Mutations in a minibinder against a PAS domain S-box protein

The starting design was an 84-residue minibinder that met its target, a PAS domain S-box protein from Propionibacteriaceae, with three helices and a loop. All structures and changes in binding described here were computed, and none was measured.

Target sequence: MACPGHRGTWPGPGHRRDHTTARHRATRGPLMSESTETMTELAAAALDQAGDGIIVIDPAGIIQLWNEQATALFGFTAEQAIGQNVEIIIPERLREAHEHGFDAAMATGHLASDGKPRRTRGVTADGGKVYVTMTFAVINGADGAAVGAVAVAREYVKE

Starting binder: MSEIRFTREEVREIAREAVELAEDMWDNPGDIPDEPDESVEGLLDYLFYKAVRARGGDPEEYLEAVRRNRDLFRELFREERERR

Co-folded model of the target and the binder:
């Protein structure tokens, strides 16, 4: 992007008059960059402060995002969870079934459930149990291919 | 189209295994849904996938097996759950 201080026109980078090696881009472009960063910061804060656990995983099942409520539910800090396979919160007897369903969802780009809530049991960092209501959605890229999935979870109290 | 077929008793065995796995999710048989929800549908898909693969079927054959046997599975899943 060539904004770096160009006005009225949105050209590529490169300001002729900034030849002094001070990056004519030492600052971000004025309006577009600031607006984009503000939206990005707000989205990140919303995800982290949401009332439910939010986990984003890539097509290989690797955790990419893990918010504060996910830590409250499952006991892993974001530092512990990000980079791990999501199976760390799945009971061992259910891992094959989950992997099969997840692989099918990544291959097709869709879930049959269409995001319907599921009640299930997770494994916590101390080896314990947590019962959750979870929704799951495939994240599709611009071409419609699956680029990951998002799980939203809240504690389910058996009554 | 699919050449792999399941008898009623074979579908019952699949339903029985599904109930056993569902009990791991819920701790209490009374909490297992009367109708299969999305979690139980995932078990259905997985268990037919396993059964078809054990018989030498290719990946696509389990989808047809699920389509053919879904209603029978739902019936037998309810029966097996109620026995517990």
């Amino acid at each position: 992007m060539a904004c770096p201080g160009h006005r009225g026109t949105w050209p590529g980078p490169g300001h002729r008059r900034d030849h002094t090696t001070a990056r004519h881009r030492a600052t971000r472009g004025p309006l577009m960059s600031e607006s984009t960063e503000t939206m990005t910061e707000l989205a990140a804060a919303a995800l982290d402060q949401a009332g439910d656990g939010i986990i984003v995983i890539d097509p290989a099942g690797i955790i990419q995002l893990w918010n504060e409520q996910a830590t409250a539910l499952f006991g892993f800090t974001a530092e512990q969870a990000i980079g791990q396979n999501v199976e760390i919160i799945i009971p061992e007897r259910l891992r094959e079934a989950h992997e099969h369903g997840f692989d099918a969802a990544m291959a097709t780009g869709h879930l049959a459930s269409d995001g319907k809530p599921r009640r299930t049991r997770g494994v916590t960092a101390d080896g314990g149990k947590v019962y959750v209501t979870m929704t799951f959605a495939v994240i599709n890229g611009a071409d419609g291919a699956a680029v990951g999935a998002v799980a939203v979870a809240r504690e389910y109290v058996k009554e | 189209m699919s050449e792999i077929r399941f008898t009623r008793e074979e579908v019952r065995e699949i339903a029985r295994e599904a109930v056993e796995l569902a009990e791991d999710m819920w701790d209490n048989p009374g909490d297992i849904p009367d109708e299969p929800d999305e979690s139980v549908e995932g078990l259905l898909d997985y268990l037919f996938y396993k059964a078809v693969r054990a018989r030498g079927g290719d990946p696509e054959e389990y989808l047809e097996a699920v389509r053919r046997n879904r209603d029978l599975f739902r019936e037998l899943f309810r029966e097996e759950r109620e026995r517990r």

On the binder's first helix, Leu21 and Asp24 lay against the target's helical Arg93, and Leu21 and Met25 against its Leu94. Asp24 also formed a salt bridge with Arg93 and a backbone hydrogen bond to the target's Arg121. In the following loop, Trp26 touched the target's Arg119 and Tyr156, while Asp27 bonded to its Lys129 and Tyr131. From the second helix, Glu38 reached the target's Arg118, and Tyr46 covered its Glu96, Ala97 and His100, hydrogen-bonding to Glu96. The binder's Tyr49 and third-helix Tyr62 also leaned on His100. Every mutation below was made in the binder.

1. Trp26Tyr and Ser39Asn were introduced together, and the mutant was predicted to bind much better than the starting design. In the loop, the smaller ring of Tyr26 stayed against the target's Arg119 but left its Tyr156. On the second helix, Ser39 had only grazed the target's Arg118 and Arg119, whereas Asn39 rested on Arg118 and hydrogen-bonded to the backbone of Arg119. An amide suits the exposed backbone of a strand, although the gain could not be assigned to either mutation alone. Both were carried forward.

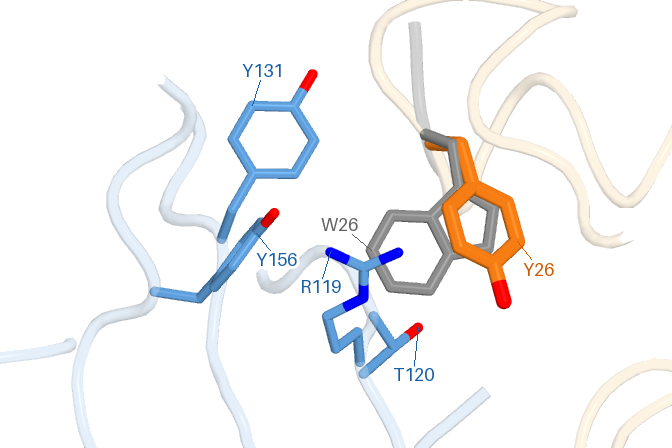
Trp26Tyr beside Arg119, Thr120, Tyr131 and Tyr156, with the old side chain in gray, the new one in orange and target residues in blue. Each close-up shows one of several predicted models, with close polar atoms joined by dashes; the description keeps to bonds found in a majority of the models.

2. With Glu38Ser and Tyr46Val, predicted affinity fell far below that of the best design so far. The model could not place this mutant reliably. Glu38 had lain against the target's Ser113 and Arg118, and Tyr46 had spanned its Glu96, Ala97 and His100. Both replacements were shorter, and valine has no hydroxyl to offer Glu96, so lost reach was a plausible cause. Neither was kept.

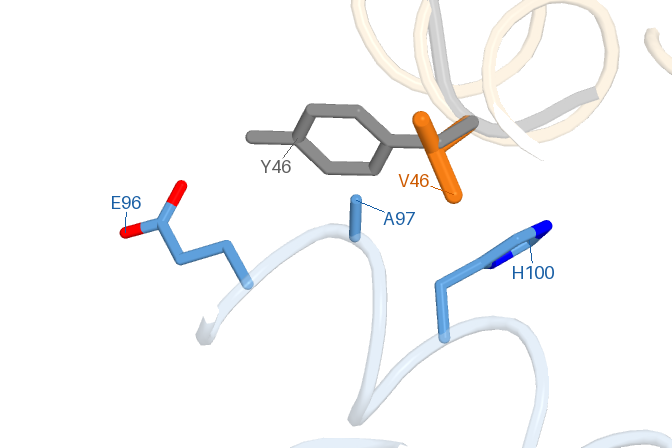
Tyr46Val, laid onto the earlier design's pose, with the target's Glu96, Ala97 and His100.

3. The mutant carrying Glu20Met and Asn39His was less likely to bind, by the model. Position 20, on the first helix, kept its backbone hydrogen bond to the target's Arg93. His39 still touched the target's Arg118 but lacked the bond that asparagine had made to the Arg119 backbone. That loss was the likelier explanation, though the methionine may have contributed, and the pair was dropped.

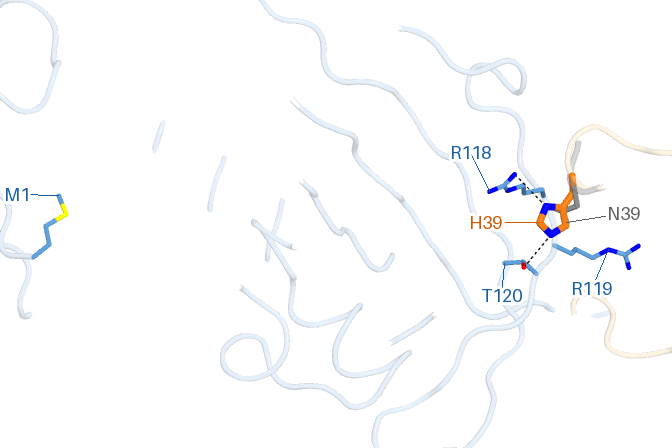
Asn39His near the target's Arg118, Arg119 and Thr120.

4. Asp27Leu, Glu38Asp and Tyr46Thr were together predicted to be severely damaging. No dependable binding geometry emerged. In the best design so far, Asp27 had a hydrogen bond to the target's Tyr131 and a salt bridge to its Lys158, neither of which leucine could supply. Aspartate shortened position 38, and threonine removed the ring that had lain across the target's helix. The three effects could not be separated, and none of the mutations was retained.

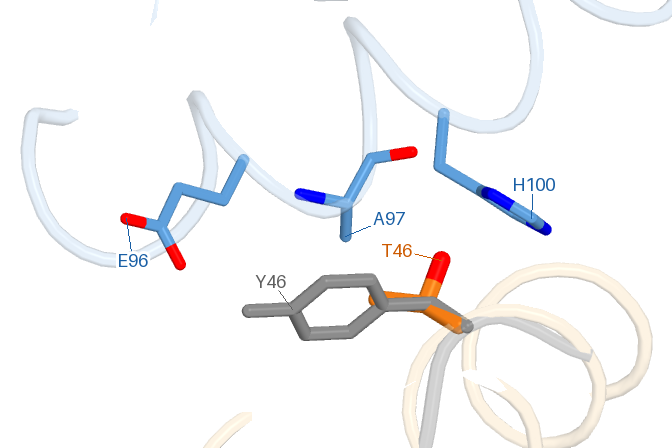
Tyr46Thr, superimposed on the earlier design's pose, with the target's Glu96, Ala97 and His100.

5. Met25Phe, on the first helix, was predicted to be tolerated, with binding about unchanged. The phenyl ring kept methionine's contact with the target's Leu94 and extended to its Thr120. Meanwhile the binder's Leu21 slipped off Leu94, and its Glu38 off the target's Arg118. The site seemed to accept a larger hydrophobic group, with losses elsewhere perhaps cancelling the extra contact. Methionine stayed.

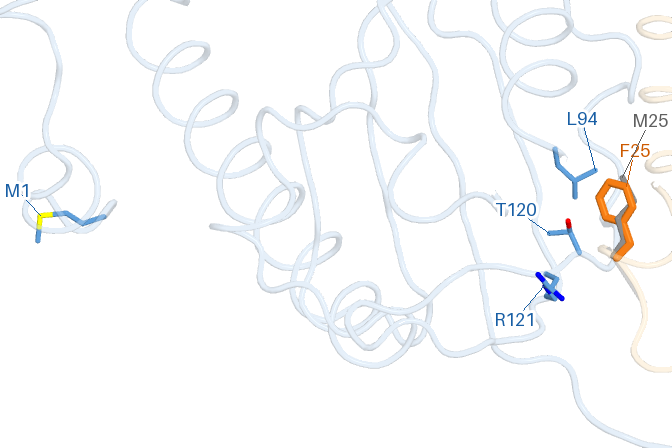
Met25Phe among the target's Leu94, Thr120 and Arg121.

6. The combination of Glu20Gln, Asp31Leu and Tyr62Val was predicted to bind much worse. Its position on the target was left uncertain. Glu20 had bonded to the target's Arg93 through the backbone, the loop residue Asp31 had paired with its Lys158, and Tyr62 had both touched and hydrogen-bonded to its His100. Leucine could not form the ion pair, and valine offered neither a ring nor a hydroxyl. No single culprit was established, and all were discarded.

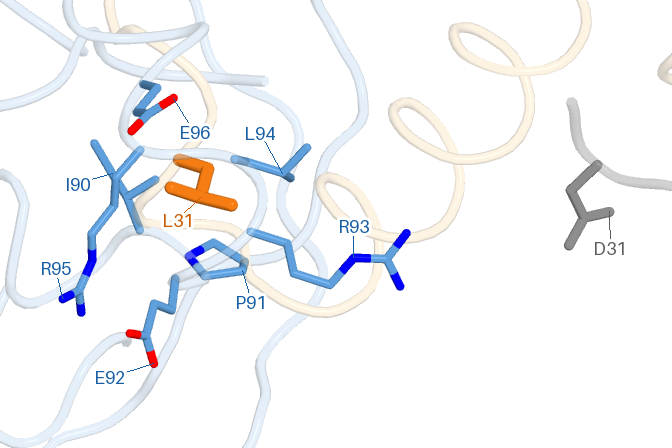
Asp31Leu, laid onto the earlier design's pose, with the target's Ile90 through Glu96.

7. Glu20Lys, Leu21Tyr and Tyr46Met lowered predicted affinity sharply. The binder settled in a different position. Lys20 had no lasting contact, Tyr21 left the target's Arg93 and Leu94 for its Ala97, and Met46 touched only Ala97. The binder's Tyr62 also came away from the target's His100. New bonds from the binder's Glu38 to the target's Arg119, and from Asp45 to the target's Ala112 and Ser113, apparently did not compensate for the loosened hold on the helix. The mutant was set aside.

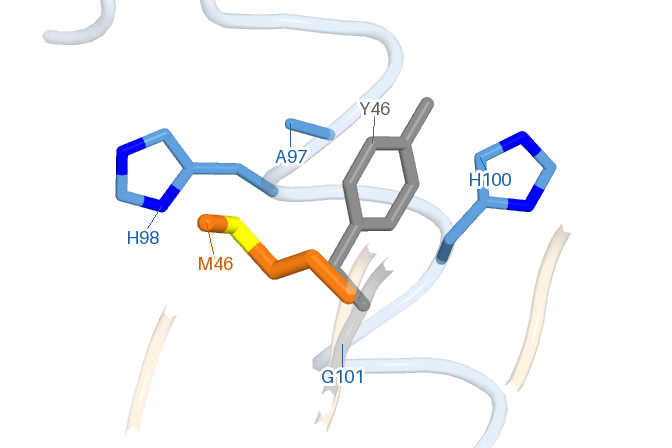
Tyr46Met, with the old binder laid onto the new pose, beside the target's Ala97, His98, His100 and Gly101.

8. Asn39Tyr made the binder far less likely to bind, by the model. The tyrosine lay against the target's Leu94, giving up both the contact with its Arg118 and the hydrogen bond to its Arg119 backbone. The binder's Met25 gained a contact with the target's Thr120. As with histidine, a ring had failed to reproduce the backbone bond, which suggested that this position called for a compact amide. Asn39 remained.

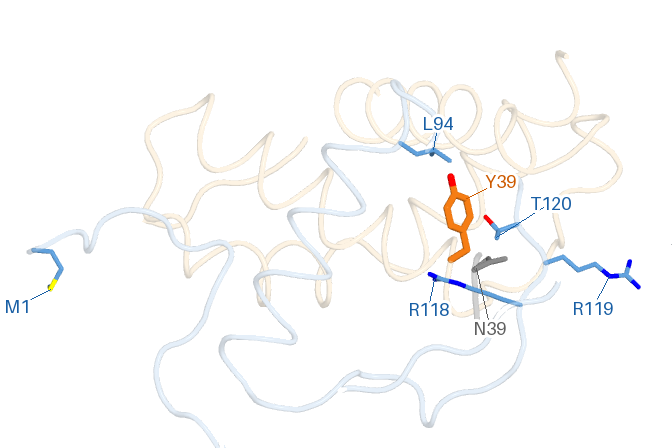
Asn39Tyr with the target's Leu94, Arg118, Arg119 and Thr120.

9. Asp31Gly left predicted affinity essentially level. The salt bridge from the loop to the target's Lys158 disappeared, and glycine put nothing in its place. Exposed ion pairs often contribute little because water competes for both charges, and this may have been such a case. The result also made loss of this bridge an unlikely sole explanation for mutant 6. Aspartate was retained.

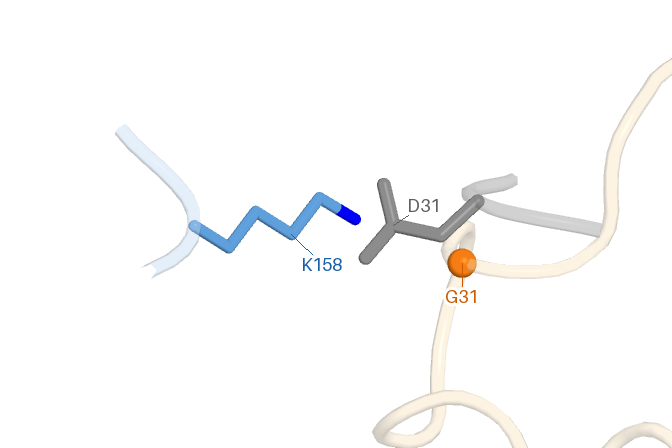
Asp31Gly opposite the target's Lys158.

10. Gly42Gln, on the second helix, was predicted to be advantageous. Glycine had made no persistent contact, whereas glutamine hydrogen-bonded to the target's Arg118 and to the backbone of its Ala97. Its long, neutral side chain thus linked a strand and a helix of the target. Glutamine also favors helices more than glycine does, which may have helped. This mutant became the best design so far.

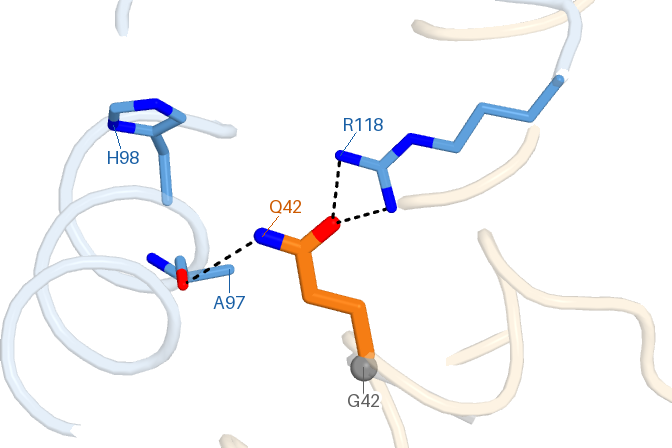
Gly42Gln with the target's Ala97, His98 and Arg118.

11. Predicted affinity fell when Tyr46Leu was made on its own. Leucine still covered the target's Glu96, Ala97 and His100 but could not hydrogen-bond to Glu96. The binder's Lys50 formed a salt bridge with that glutamate, and Gln42 traded its bond to the Ala97 backbone for simple contact. Hydrophobic coverage alone therefore seemed insufficient, in keeping with the earlier mutants bearing valine, threonine or methionine here. Tyrosine was kept.

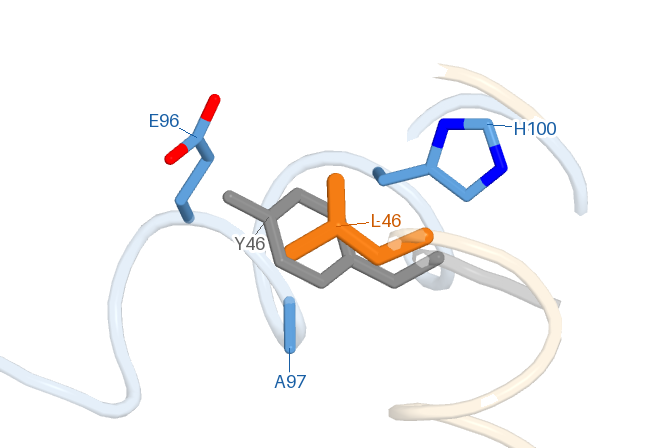
Tyr46Leu against the target's Glu96, Ala97 and His100.

12. The Glu38Trp mutant was predicted to bind worse. In the best design so far, Glu38 had touched the target's Ser113 and Lys116, close to the like charge of its Asp114. Tryptophan removed that possible repulsion and lay against the target's Ala112 and Ser113. The binder's Asp27 also exchanged its hydrogen bond to the target's Tyr131 for a salt bridge to Arg119. The contacts gave no clear reason for the decline, though a bulky indole may have suited this polar loop poorly. It was not adopted.

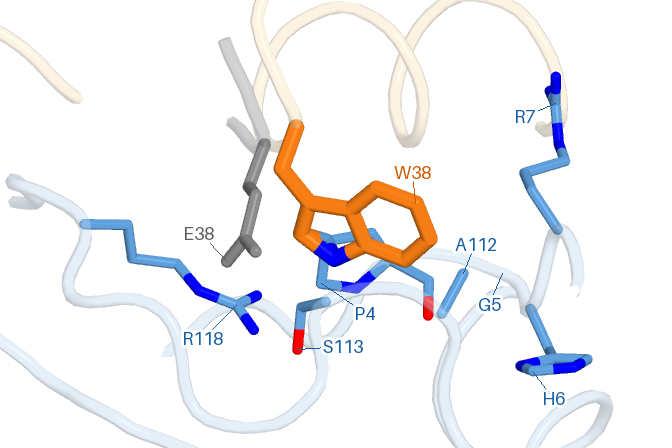
Glu38Trp near the target's Ala112, Ser113 and Arg118.

13. Leu21Glu with Asp45Ser was predicted to be highly damaging. The model found no trustworthy arrangement for the complex. Leu21 had rested on the target's Arg93 and Leu94, while Asp45, on the second helix, had only brushed its His100. Placing a carboxylate against hydrophobic Leu94 was the more plausible cause, despite the nearby arginine, but it was not tested alone. Both mutations were dropped.

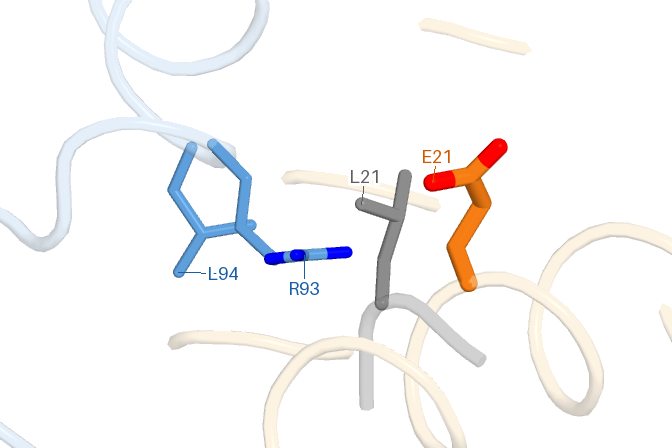
Leu21Glu with the target's Arg93 and Leu94.

14. Predicted affinity rose with Asp24Glu, Asp27Pro and Asp71Glu. Glu24, one methylene longer than aspartate, preserved the contacts at that position and added a salt bridge to the target's Arg121 alongside the one to Arg93. Pro27 lost the hydrogen bond to the target's Tyr131 but stayed against it, and may have stiffened the loop. Position 71, on the third helix, remained off the interface, and the binder's Glu20 lost its backbone bond to Arg93. The added bridge offered a reasonable explanation, though its effect was not isolated. All three were carried forward.

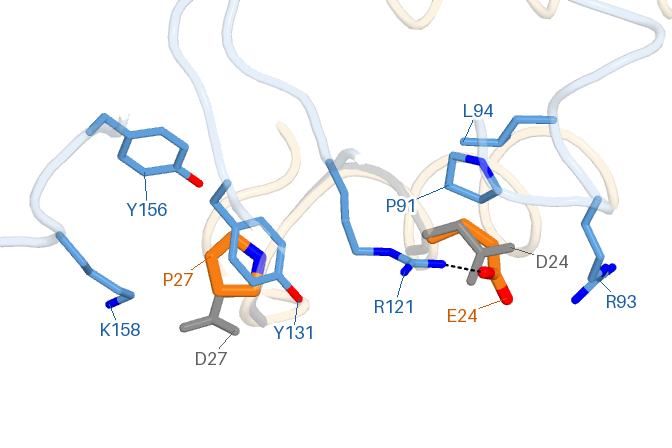
Asp24Glu and Asp27Pro with the target's Arg93, Leu94, Arg121 and Tyr131.

15. Glu17Arg, Asp31Glu and Glu61Gln gave a mutant that was less likely to bind, by the model. Glu31 paired with the target's Arg119 as well as its Lys158, and the binder's Glu20 gained a salt bridge to the target's Arg93. However, Arg17 on the first helix brought a positive charge close to Arg93, where glutamate had made no regular contact. Position 61, on the third helix, stayed clear of the target. Repulsion may have outweighed the new ion pairs, and the mutant was not pursued.

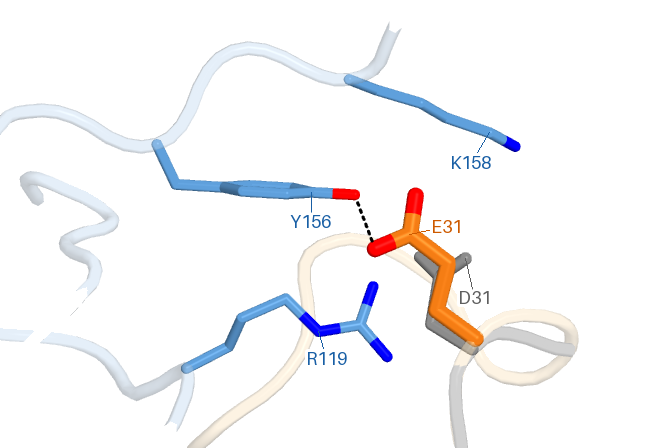
Asp31Glu with the target's Arg119, Tyr156 and Lys158.

16. Glu24Tyr and Tyr49Leu were predicted to weaken binding greatly. Tyr24 still lay against the target's Arg93 and Leu94 and hydrogen-bonded to Arg93, but the salt bridges to Arg93 and Arg121 and the backbone bond to Arg121 were gone. Leu49 kept touching the target's His100, though without an aromatic ring. Losing the acid between two arginines probably mattered, but the share due to Leu49 was unknown. Neither was kept.

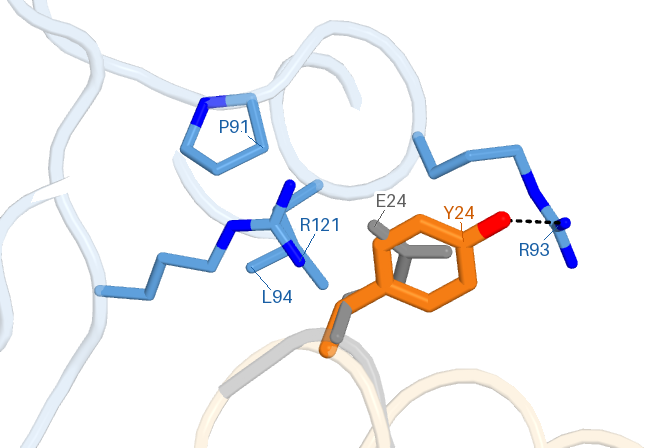
Glu24Tyr with the target's Pro91, Arg93, Leu94 and Arg121.

The best design overall was mutant 14, which carried Asp24Glu, Trp26Tyr, Asp27Pro, Ser39Asn, Gly42Gln and Asp71Glu. It was predicted to bind much better than the starting design, and its interface was modelled with confidence.

Final binder: MSEIRFTREEVREIAREAVELAEEMYPNPGDIPDEPDENVEQLLDYLFYKAVRARGGDPEEYLEAVRRNRELFRELFREERERR

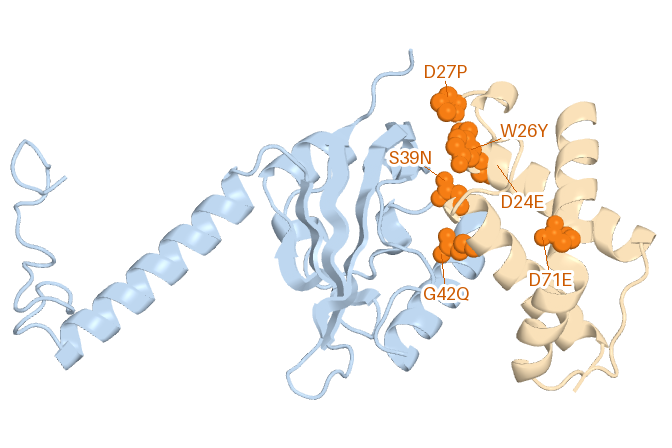
The whole final complex, with the target in pale blue, the binder in pale orange and the side chains that differ from the start as orange spheres.

Along the target's helix, the predictions favored hydrophobic residues at binder positions 21 and 25 against Leu94, and a glutamate at 24 between Arg93 and the strand residue Arg121. They also favored tyrosine at 46, where its ring covered Ala97 and its hydroxyl could bond to Glu96. The binder's Tyr49 and Tyr62 joined it around the target's His100, although neither was varied alone. Toward the target's strands, neutral amides were preferred: Asn39 for the Arg119 backbone and Gln42 for Arg118. Glutamate fared best at 38, by the target's Ser113 and Arg118, while the loop accepted proline at 27 and could spare the salt bridge at 31. The predictions argued against rings at 39, tryptophan at 38 and nonaromatic residues at 46. Less certainly, since these came with other mutations, they disfavored charge at 21, loss of the acid at 24 and positive charge near the target's Arg93.